The target is a dinitrogenase iron-molybdenum cofactor biosynthesis domain-containing protein from Bacteroidota.

Target sequence: MTKVAIPIEKDCLSTHFGLCSHYVVFTIEKSKVVEKVKVKPDFTAIEEFPQWLIGMGVTDVVTYKINPVLIPEFIKSKINVFVGTNQIAPDLLVADYINGKLKSNEEILNS

The site spans a target helix carrying Pro68, Val69, Ile71, Pro72, Ile75 and Lys76, the loop and strand from Lys78 to Phe82, and a C-terminal stretch from Glu106 to Asn110. The binder is a nanobody (VHH) of 113 residues.

Starting binder sequence: DVQLVESGGGLVQPGGSLRLSCAASESISSFGIMAWYRQGPGEQRELVAVIVGETTTDYADSVKGRFTISRDNAKNMVYLLMSNLRPEDTAVYYCNRQEDSPWGQGTQVTVSS

Computed backbone of the complex, before any changes:
């Protein structure tokens, strides 16, 4: 079972994970979306995101930018991270994910 | 297709040091995430160290203060400097970016007197 979390601003991928209006979590089974839920954290501390995602069973995060200190915590928790992806509607990002077309542009993480 | 090849392992006494190397077949300047993992006998593979960009690093609690991850983009290399080695550090060490990428053969580190 795959669960993909996407930070949302104005109905599209947010520029920054953690600085967004809410998240959408897609549940994917057998290459199909079986559930789409809107969620919002009840905390403000950046350090709480890994446990929050683990608690929801999230397996993947798709974002544009992210505070790089979060990436080691996600990797420790076996949460895959895609960065620098197109800032389009989340349903389109998930379609690309399912079809193996979603690419991470990790050069945005290099100084 | 980028291939990652681990080297630098060996037999070392407790308290000793080793530097592991991860050589890439192509430029690593586009890889924002690089990590070292290890797998001991009968254990699951675990994250040891990760570097994000050039300066953001983190480590497993069991190796903090003893291991240092670094990268040299000009040489297409990622390194793991291991010091004050203990018998429990005995494992096959692997480099990778994330767990969903193919694994190399790894390099064996054995710490025994």
């Amino acid at each position: 079972m795959t669960k993909v979390a996407i930070p949302i601003e104005k109905d599209c991928l947010s520029t920054h994970f953690g600085l967004c209006s809410h998240y959408v979590v897609f549940t994917i089974e057998k290459s199909k979306v079986v559930e789409k839920v809107k969620v919002k954290p009840d905390f403000t501390a950046i350090e709480e995101f890994p446990q929050w995602l683990i608690g929801m069973g999230v397996t993947d995060v798709v974002t544009y930018k992210i505070n790089p200190v979060l990436i080691p915590e996600f990797i420790k928790s076996k949460i895959n991270v895609f960065v620098g992806t197109n800032q389009i509607a989340p349903d389109l990002l998930v379609a690309d994910y399912i079809n193996g077309k979603l690419k991470s542009n990790e050069e945005i993480l290099n100084s | 297709d980028v291939q990652l090849v681990e080297s630098g392992g060996g037999l070392v006494q407790p308290g000793g040091s080793l530097r592991l190397s991860c050589a890439a077949s192509e430029s690593i300047s586009s890889f924002g995430i690089m990590a070292w993992y290890r797998q001991g006998p009968g254990e699951q593979r675990e994250l040891v160290a990760v570097i994000v960009g050039e300066t953001t690093t983190d480590y497993a609690d069991s190796v903090k203060g003893r291991f240092t991850i670094s990268r040299d983009n000009a040489k297409n290399m990622v390194y793991l400097l291991m010091s004050n080695l203990r018998p429990e550090d005995t494992a096959v060490y692997y480099c990778n970016r994330q767990e969903d990428s193919p694994w190399g053969q790894g390099t064996q580190v054995t710490v025994s007197s």

Numbering is sequential along each chain, and residues belong to the binder unless marked as the target's. Every verdict on binding comes from a prediction, and the structures too are computed rather than measured. Each variant is compared with the parent sequence, the best design up to that point.

The first variant, Gly32→Arg/Glu54→Leu, is predicted to be damaging. In CDR1, Arg32 keeps glycine's backbone hydrogen bond to target Glu106 and adds side-chain contact with target Glu106, Leu109 and Asn110, while CDR2 position 54 has no stable partner in either form. Losses elsewhere may outweigh the gain, among them the hydrogen bond from Ser29 to target Asn110 and the salt bridge from Glu99 to target Lys78. Neither edit is kept.

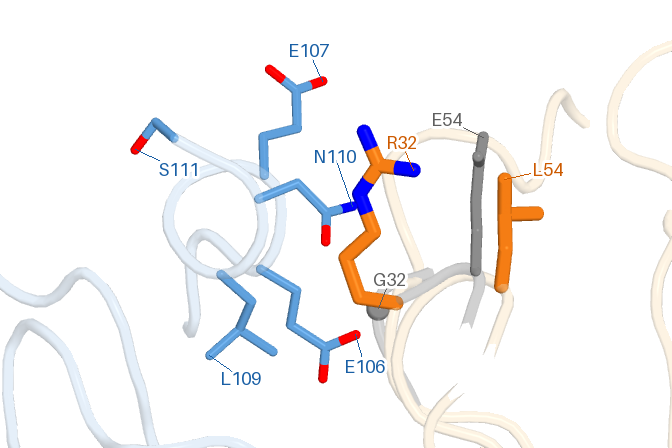
Gly32→Arg/Glu54→Leu near target Glu106, Leu109 and Asn110, with old side chains gray, new ones orange and target residues blue. Here and below, any dashes link polar atoms that lie close in one sampled model; a bond that most other predictions lack is treated as absent in the text.

With Asp100→Asn, predicted affinity increases. The CDR3 aspartate only grazes target Asn80, whereas asparagine settles against it. The two side chains are similar in size, so a neutral amide probably sits more easily beside this strand than a carboxylate, which is costly to pull out of water. Asn100 enters the parent sequence.

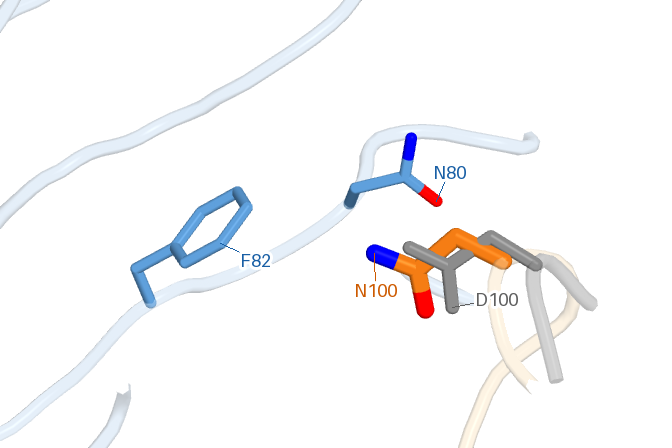
Asp100→Asn with target Asn80 and Phe82.

Gly32→Ser is predicted to be tolerated, without a gain. Serine retains the backbone bond to target Glu106, adds hydrogen bonds to that residue's main chain and to target Asn110, and touches target Leu109. This looks like an even trade, since Ser29 loses its bond to target Asn110 and Val52 leaves target Pro68 and Leu109. Glycine stays.

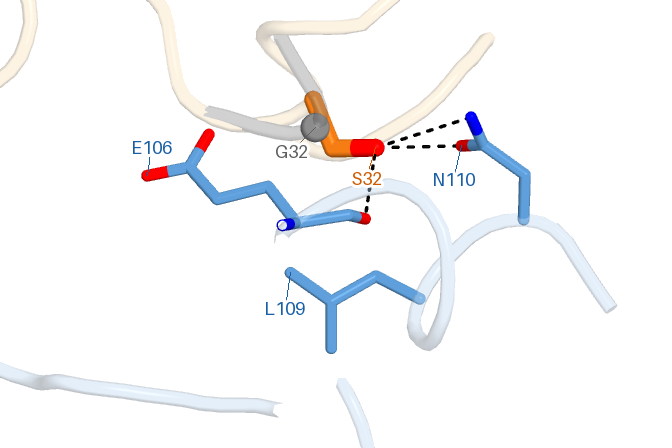
Gly32→Ser beside target Glu106, Leu109 and Asn110.

Thr56→Ile/Glu99→Arg is favored by the calculation. In CDR2, Ile56 covers target Pro68 and Val69 as threonine does and also reaches target Pro72, a nonpolar patch that plausibly prefers hydrocarbon to a hydroxyl. In CDR3, Arg99 rests against target Lys78 in place of the salt bridge, and Gln98 gains contacts with target Ile75 and Glu106. Both edits are carried forward, their separate contributions unknown.

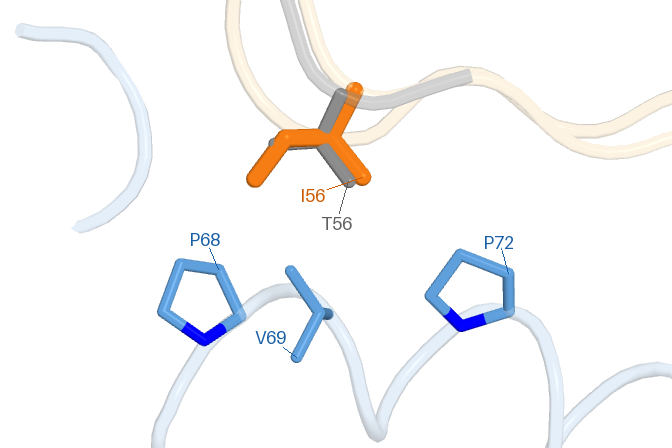
Thr56→Ile with target Pro68, Val69 and Pro72.

After Asp58→Thr/Tyr59→Ile, the modelled interaction gets much weaker. Both CDR2 residues normally hold target Lys76, Asp58 through a salt bridge and Tyr59 through a backbone hydrogen bond. Thr58 still touches target Pro72 and Lys76, but both polar links disappear. Relief of the repulsion from target Glu73 and a new bridge from Asp61 to the lysine apparently cannot compensate. The pair is dropped.

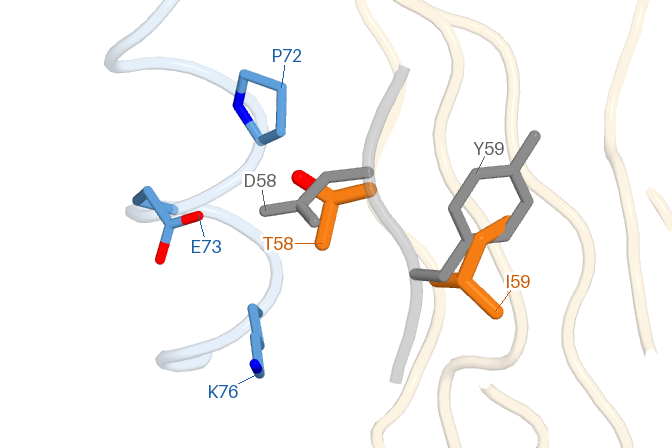
Asp58→Thr/Tyr59→Ile near target Pro72, Glu73 and Lys76.

Arg97→His is predicted to be harmful. The CDR3 arginine forms a salt bridge with target Glu106, which the shorter, mostly neutral histidine scarcely reaches. The cost may extend beyond that bridge, because Ser30, Val52 and Asn100 also lose contacts with target Glu107, Leu109 and Asn80, respectively. Arg97 remains.

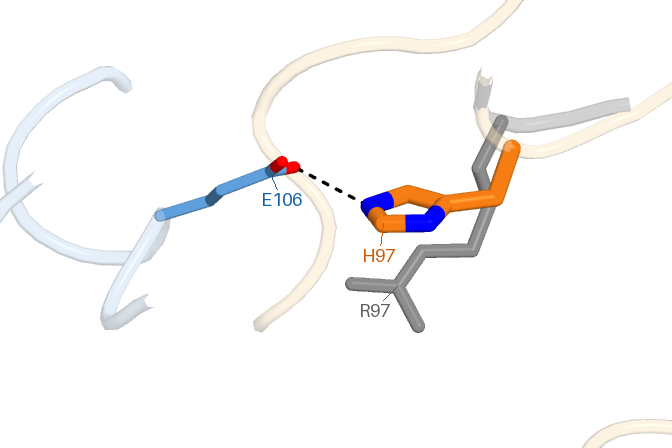
Arg97→His beside target Glu106.

For Ser29→Met/Val52→Leu/Gly53→Met/Asn100→Asp, predicted affinity decreases sharply. The nanobody docks differently: Leu52 keeps target Ile71 but exchanges target Pro72 and Leu109 for Val81, and Met53 lies against target Val83, Ser104 and Glu106. Met29 loses the bond to target Asn110, and Asp100 leaves target Asn80. With four edits and a new pose, no single cause can be assigned, and the parent sequence stands.

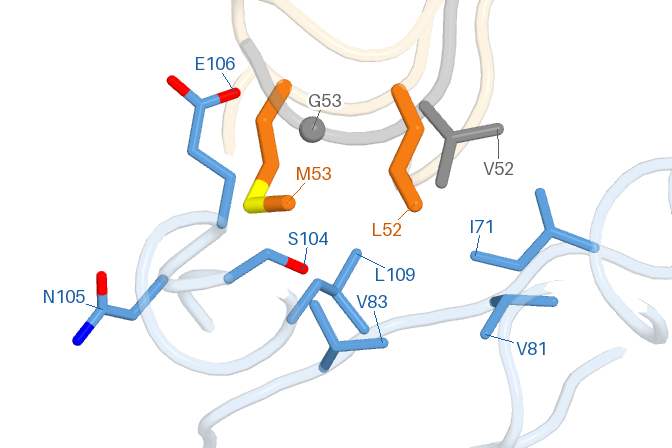
Val52→Leu/Gly53→Met near target Ile71, Val81, Val83 and Glu106, with the old binder superimposed on the new pose.

Ser29→Asn/Val52→Phe is strongly disfavored by the calculation and is discarded. No reliable complex emerges, so the new contacts are unknown. In the parent sequence, Ser29 bonds through its backbone to target Asn110, and Val52 nestles among target Ile71, Pro72 and Leu109. A phenyl ring may be too large for that space.

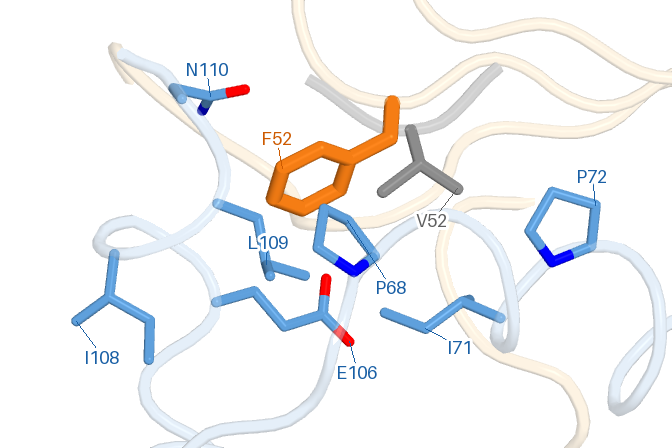
Val52→Phe among target Ile71, Pro72 and Leu109, with the variant placed in the earlier design's pose.

Ser30→Asn/Val52→Pro is predicted to be severely damaging. Again the binder cannot be placed with confidence. Proline removes a backbone NH and could distort CDR2, although an effect on the main-chain bond between Ser30 and target Glu107 cannot be excluded. The parent sequence is unchanged.

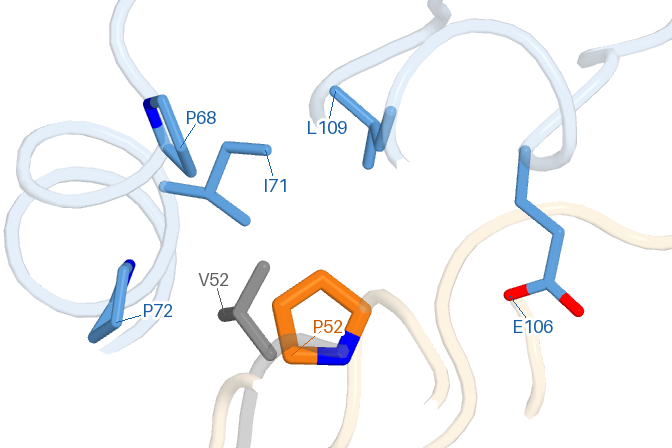
Val52→Pro with target Pro68, Ile71, Pro72 and Leu109.

With Phe31→Ile/Arg99→Leu, the modelled interaction gets stronger. CDR1 position 31 stays at the fringe, while Leu99 moves from target Lys78 to Asn80 and Phe82, whose ring is a natural partner for leucine. Ile33 gains target Ile75, and Gln98 closes against target Val81. This packing may outweigh the loss of the Arg97 salt bridge and the Asn100 contact. Both edits join the parent sequence.

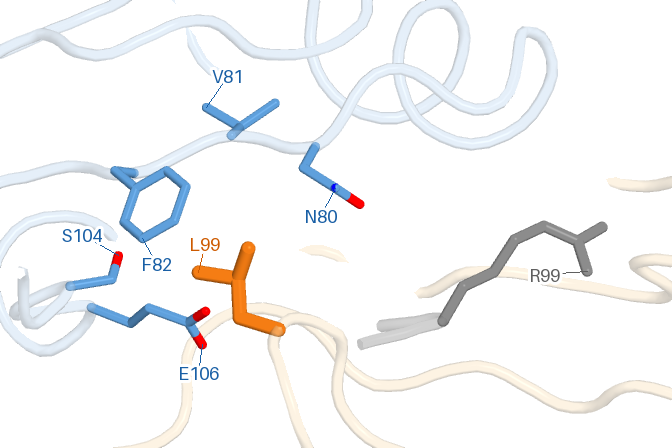
Arg99→Leu near target Asn80, Val81 and Phe82, with the old binder superimposed on the new pose.

Ser30→Arg/Met34→Leu is predicted to be harmless but no better. Arg30 keeps the main-chain bond to target Glu107 and adds a salt bridge to it, and Arg97 regains its bridge to target Glu106. CDR1 position 34 makes no lasting contact either way. The contacts do not explain the lack of benefit, and the variant is set aside.

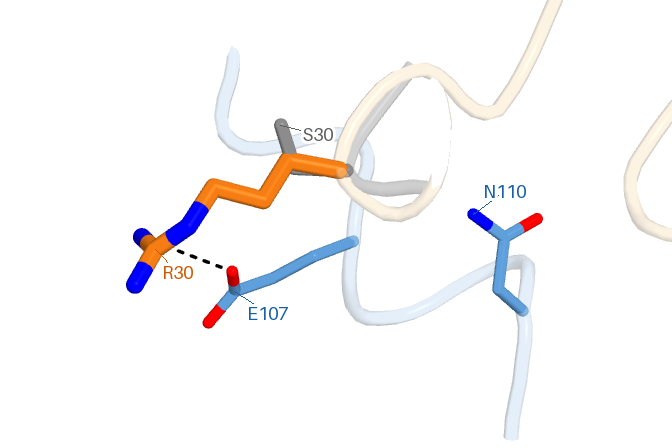
Ser30→Arg with target Glu107 and Asn110.

Ile56→Thr/Leu99→Arg, which restores two earlier residues, is disfavored by the calculation. Thr56 no longer reaches target Pro72, and Arg99 leaves target Asn80 and Phe82 to lie against Lys78 and bond to its backbone. Packing by Ile33 on target Ile75 and by Gln98 on target Val81 also goes. Reduced nonpolar contact is a plausible cause, and the parent sequence keeps Ile56 and Leu99.

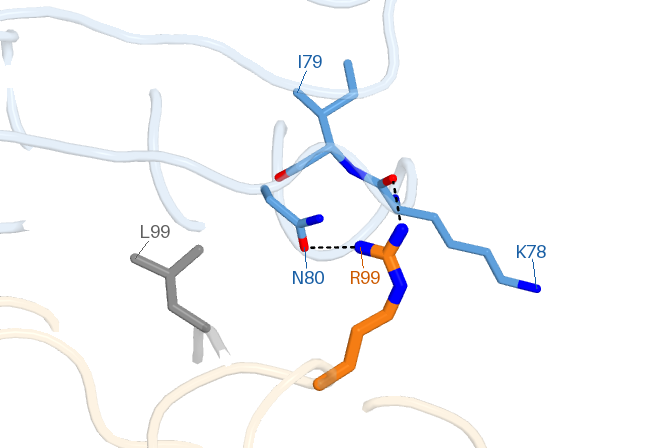
Leu99→Arg near target Lys78, Ile79 and Asn80, with the old binder superimposed on the new pose.

Ser30→Tyr/Gly32→Glu leaves predicted affinity about level. Tyr30 leans on target Glu107 but gives up the main-chain bond. Glu32 adds contact with target Glu106 and Leu109 and hydrogen-bonds to target Asn110, which Ser29 releases. Gains and losses seem to cancel, and neither edit is adopted.

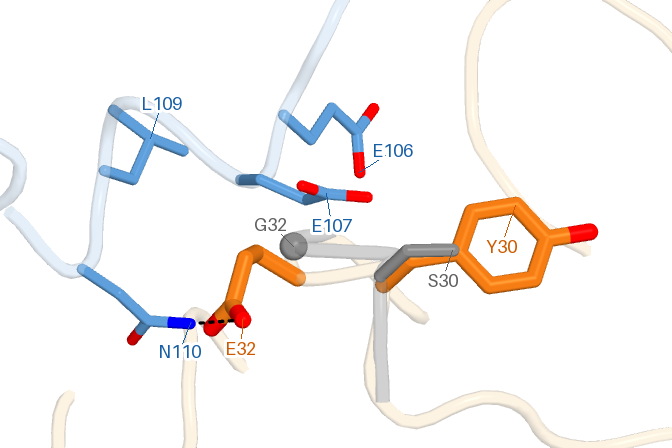
Ser30→Tyr/Gly32→Glu beside target Glu106, Glu107, Leu109 and Asn110.

Ser30→Arg alone is predicted to be tolerated, with no advantage. Here the main-chain bond to target Glu107 is lost, and arginine only brushes target Glu106, Glu107 and Asn110. The salt bridge seen earlier is therefore probably a loose one. The parent sequence retains serine.

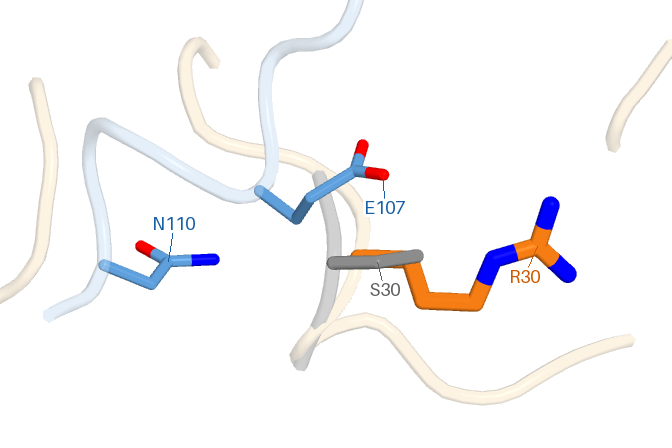
Ser30→Arg near target Glu107 and Asn110.

With Ser30→Arg/Thr55→Asp, the modelled interaction is essentially unchanged. Arg30 again skims the target's C-terminal stretch, and neither threonine nor aspartate at CDR2 position 55 engages the target steadily, which may be why the added negative charge matters little. The variant is not carried forward.

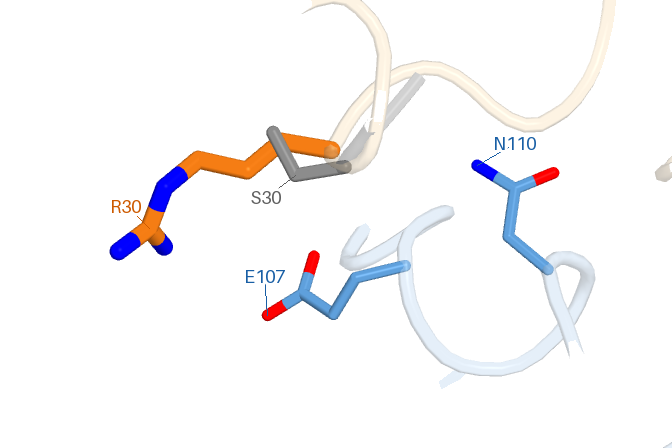
The Ser30→Arg edit of this pair, with target Glu107 and Asn110.

Ser30→His/Val52→Glu is predicted to be very harmful and is rejected. The model offers no trustworthy arrangement of the complex. Since position 30 accepts quite different residues, suspicion falls on Glu52, which would put a carboxylate where valine meets the nonpolar target residues Ile71 and Pro72.

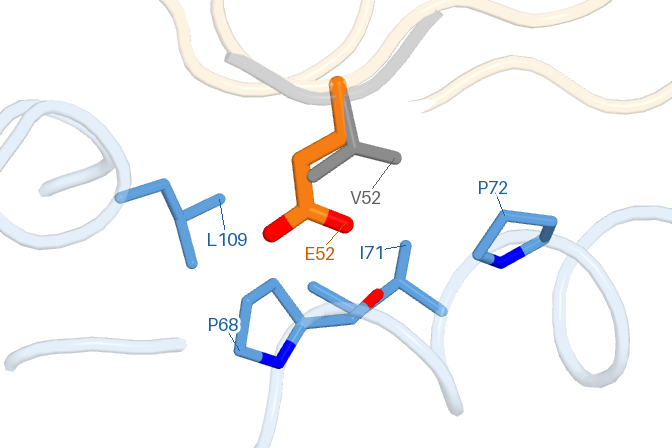
Val52→Glu among target Pro68, Ile71, Pro72 and Leu109, with the variant placed in the earlier design's pose.

On the single edit Ile56→Lys, predicted affinity decreases steeply. Isoleucine spans target Pro68, Val69 and Pro72, whereas lysine keeps only the first of these. A flexible, charged side chain appears to be a poor cover for this hydrophobic end of the helix. Ile56 stays.

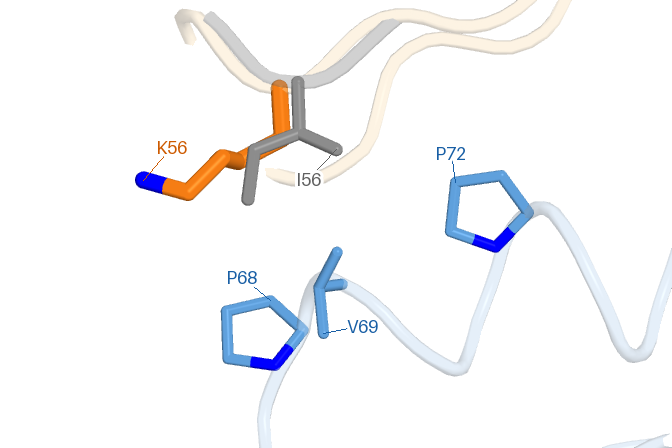
Ile56→Lys with target Pro68, Val69 and Pro72.

Ser30→Lys/Gly32→Met is neither favored nor disfavored by the calculation. Lys30 touches target Glu107 without the main-chain bond, and Met32 spreads over target Glu106, Leu109 and Asn110. As with the other side chains tried at position 32, Ser29 loses its bond to target Asn110, perhaps offsetting the gain. Leu99 also shifts from the target strand to target Lys78. The parent sequence stands.

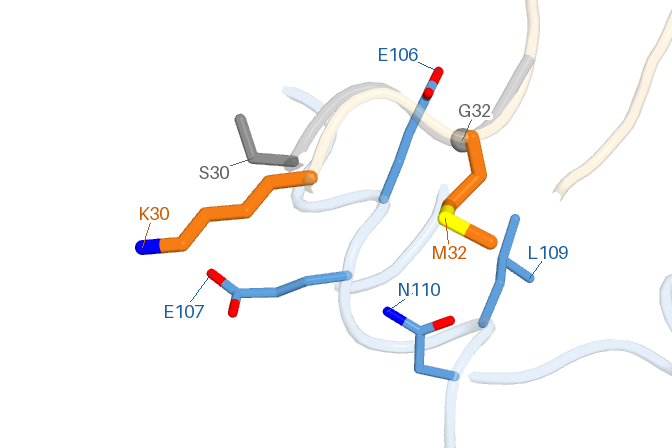
Ser30→Lys/Gly32→Met beside target Glu106, Glu107, Leu109 and Asn110.

Ser30→Arg/Met34→Leu/Gly53→Tyr/Leu99→Arg is predicted to be advantageous. Where glycine hardly reaches the target, Tyr53 lies against target Leu109 and Asn110 and hydrogen-bonds to the backbone of target Glu106. Arg30 bridges to target Glu107, Leu34 has no stable contact, and Arg99 leaves the strand for target Lys78 and the backbone of target Ile75. Framework residues Tyr37 and Gln44 gain target Ile75 and Lys78, respectively, and Asn100 regains target Asn80, while Ser29, Ile33 and Val52 each lose a contact. Tyr53 is a tempting explanation, as the other edits bring no gain in earlier variants of this parent sequence, but it is never tested alone. All four are kept.

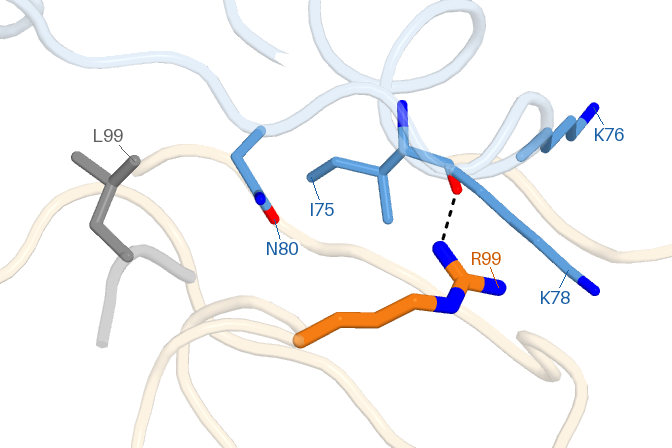
Leu99→Arg near target Ile75, Lys76, Lys78 and Asn80, with the old binder superimposed on the new pose.

This variant is the best overall, with a confidently modelled interface and a predicted affinity far above that of the start. It differs from the starting binder by Ser30→Arg/Phe31→Ile/Met34→Leu/Gly53→Tyr/Thr56→Ile/Glu99→Arg/Asp100→Asn.

Final binder sequence: DVQLVESGGGLVQPGGSLRLSCAASESISRIGILAWYRQGPGEQRELVAVIVYETITDYADSVKGRFTISRDNAKNMVYLLMSNLRPEDTAVYYCNRQRNSPWGQGTQVTVSS

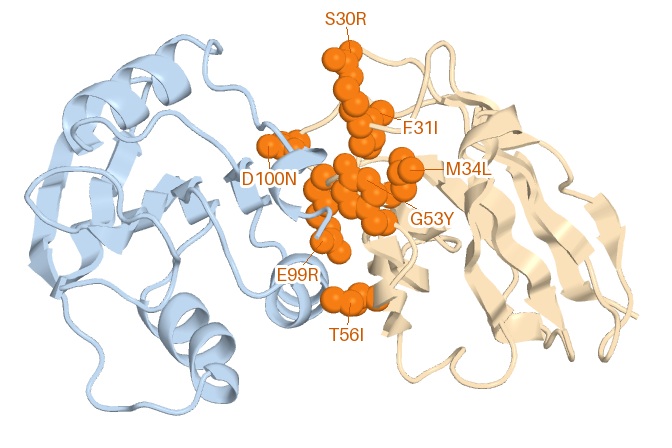
The whole final complex, with the target pale blue, the binder pale orange and side chains that differ from the start as orange spheres.

The predictions favor a binder with an aliphatic center: Ile33 and a compact Val52 against target Ile71 and Leu109, and Ile56 across target Pro68, Val69 and Pro72, with Leu47 and Val50 covering more of the same helix. Around it they favor complementary polar groups, with Asp58 and the Tyr59 backbone holding target Lys76, and Arg97 and the backbone of residues 32 and 33 holding target Glu106. Neutral Asn100 is preferred to aspartate beside target Asn80, and the best combination places an aromatic Tyr53 over target Leu109 and Asn110. Position 99 takes leucine or arginine depending on the accompanying edits, while positions 30 and 32 accept several side chains with no clear benefit of their own.

The calculations argue against lysine at 56, histidine at 97 and giving up both polar links from residues 58 and 59 to target Lys76. They also argue for leaving Val52 alone: every variant that replaces it is predicted to bind far more weakly, although each carries other edits too.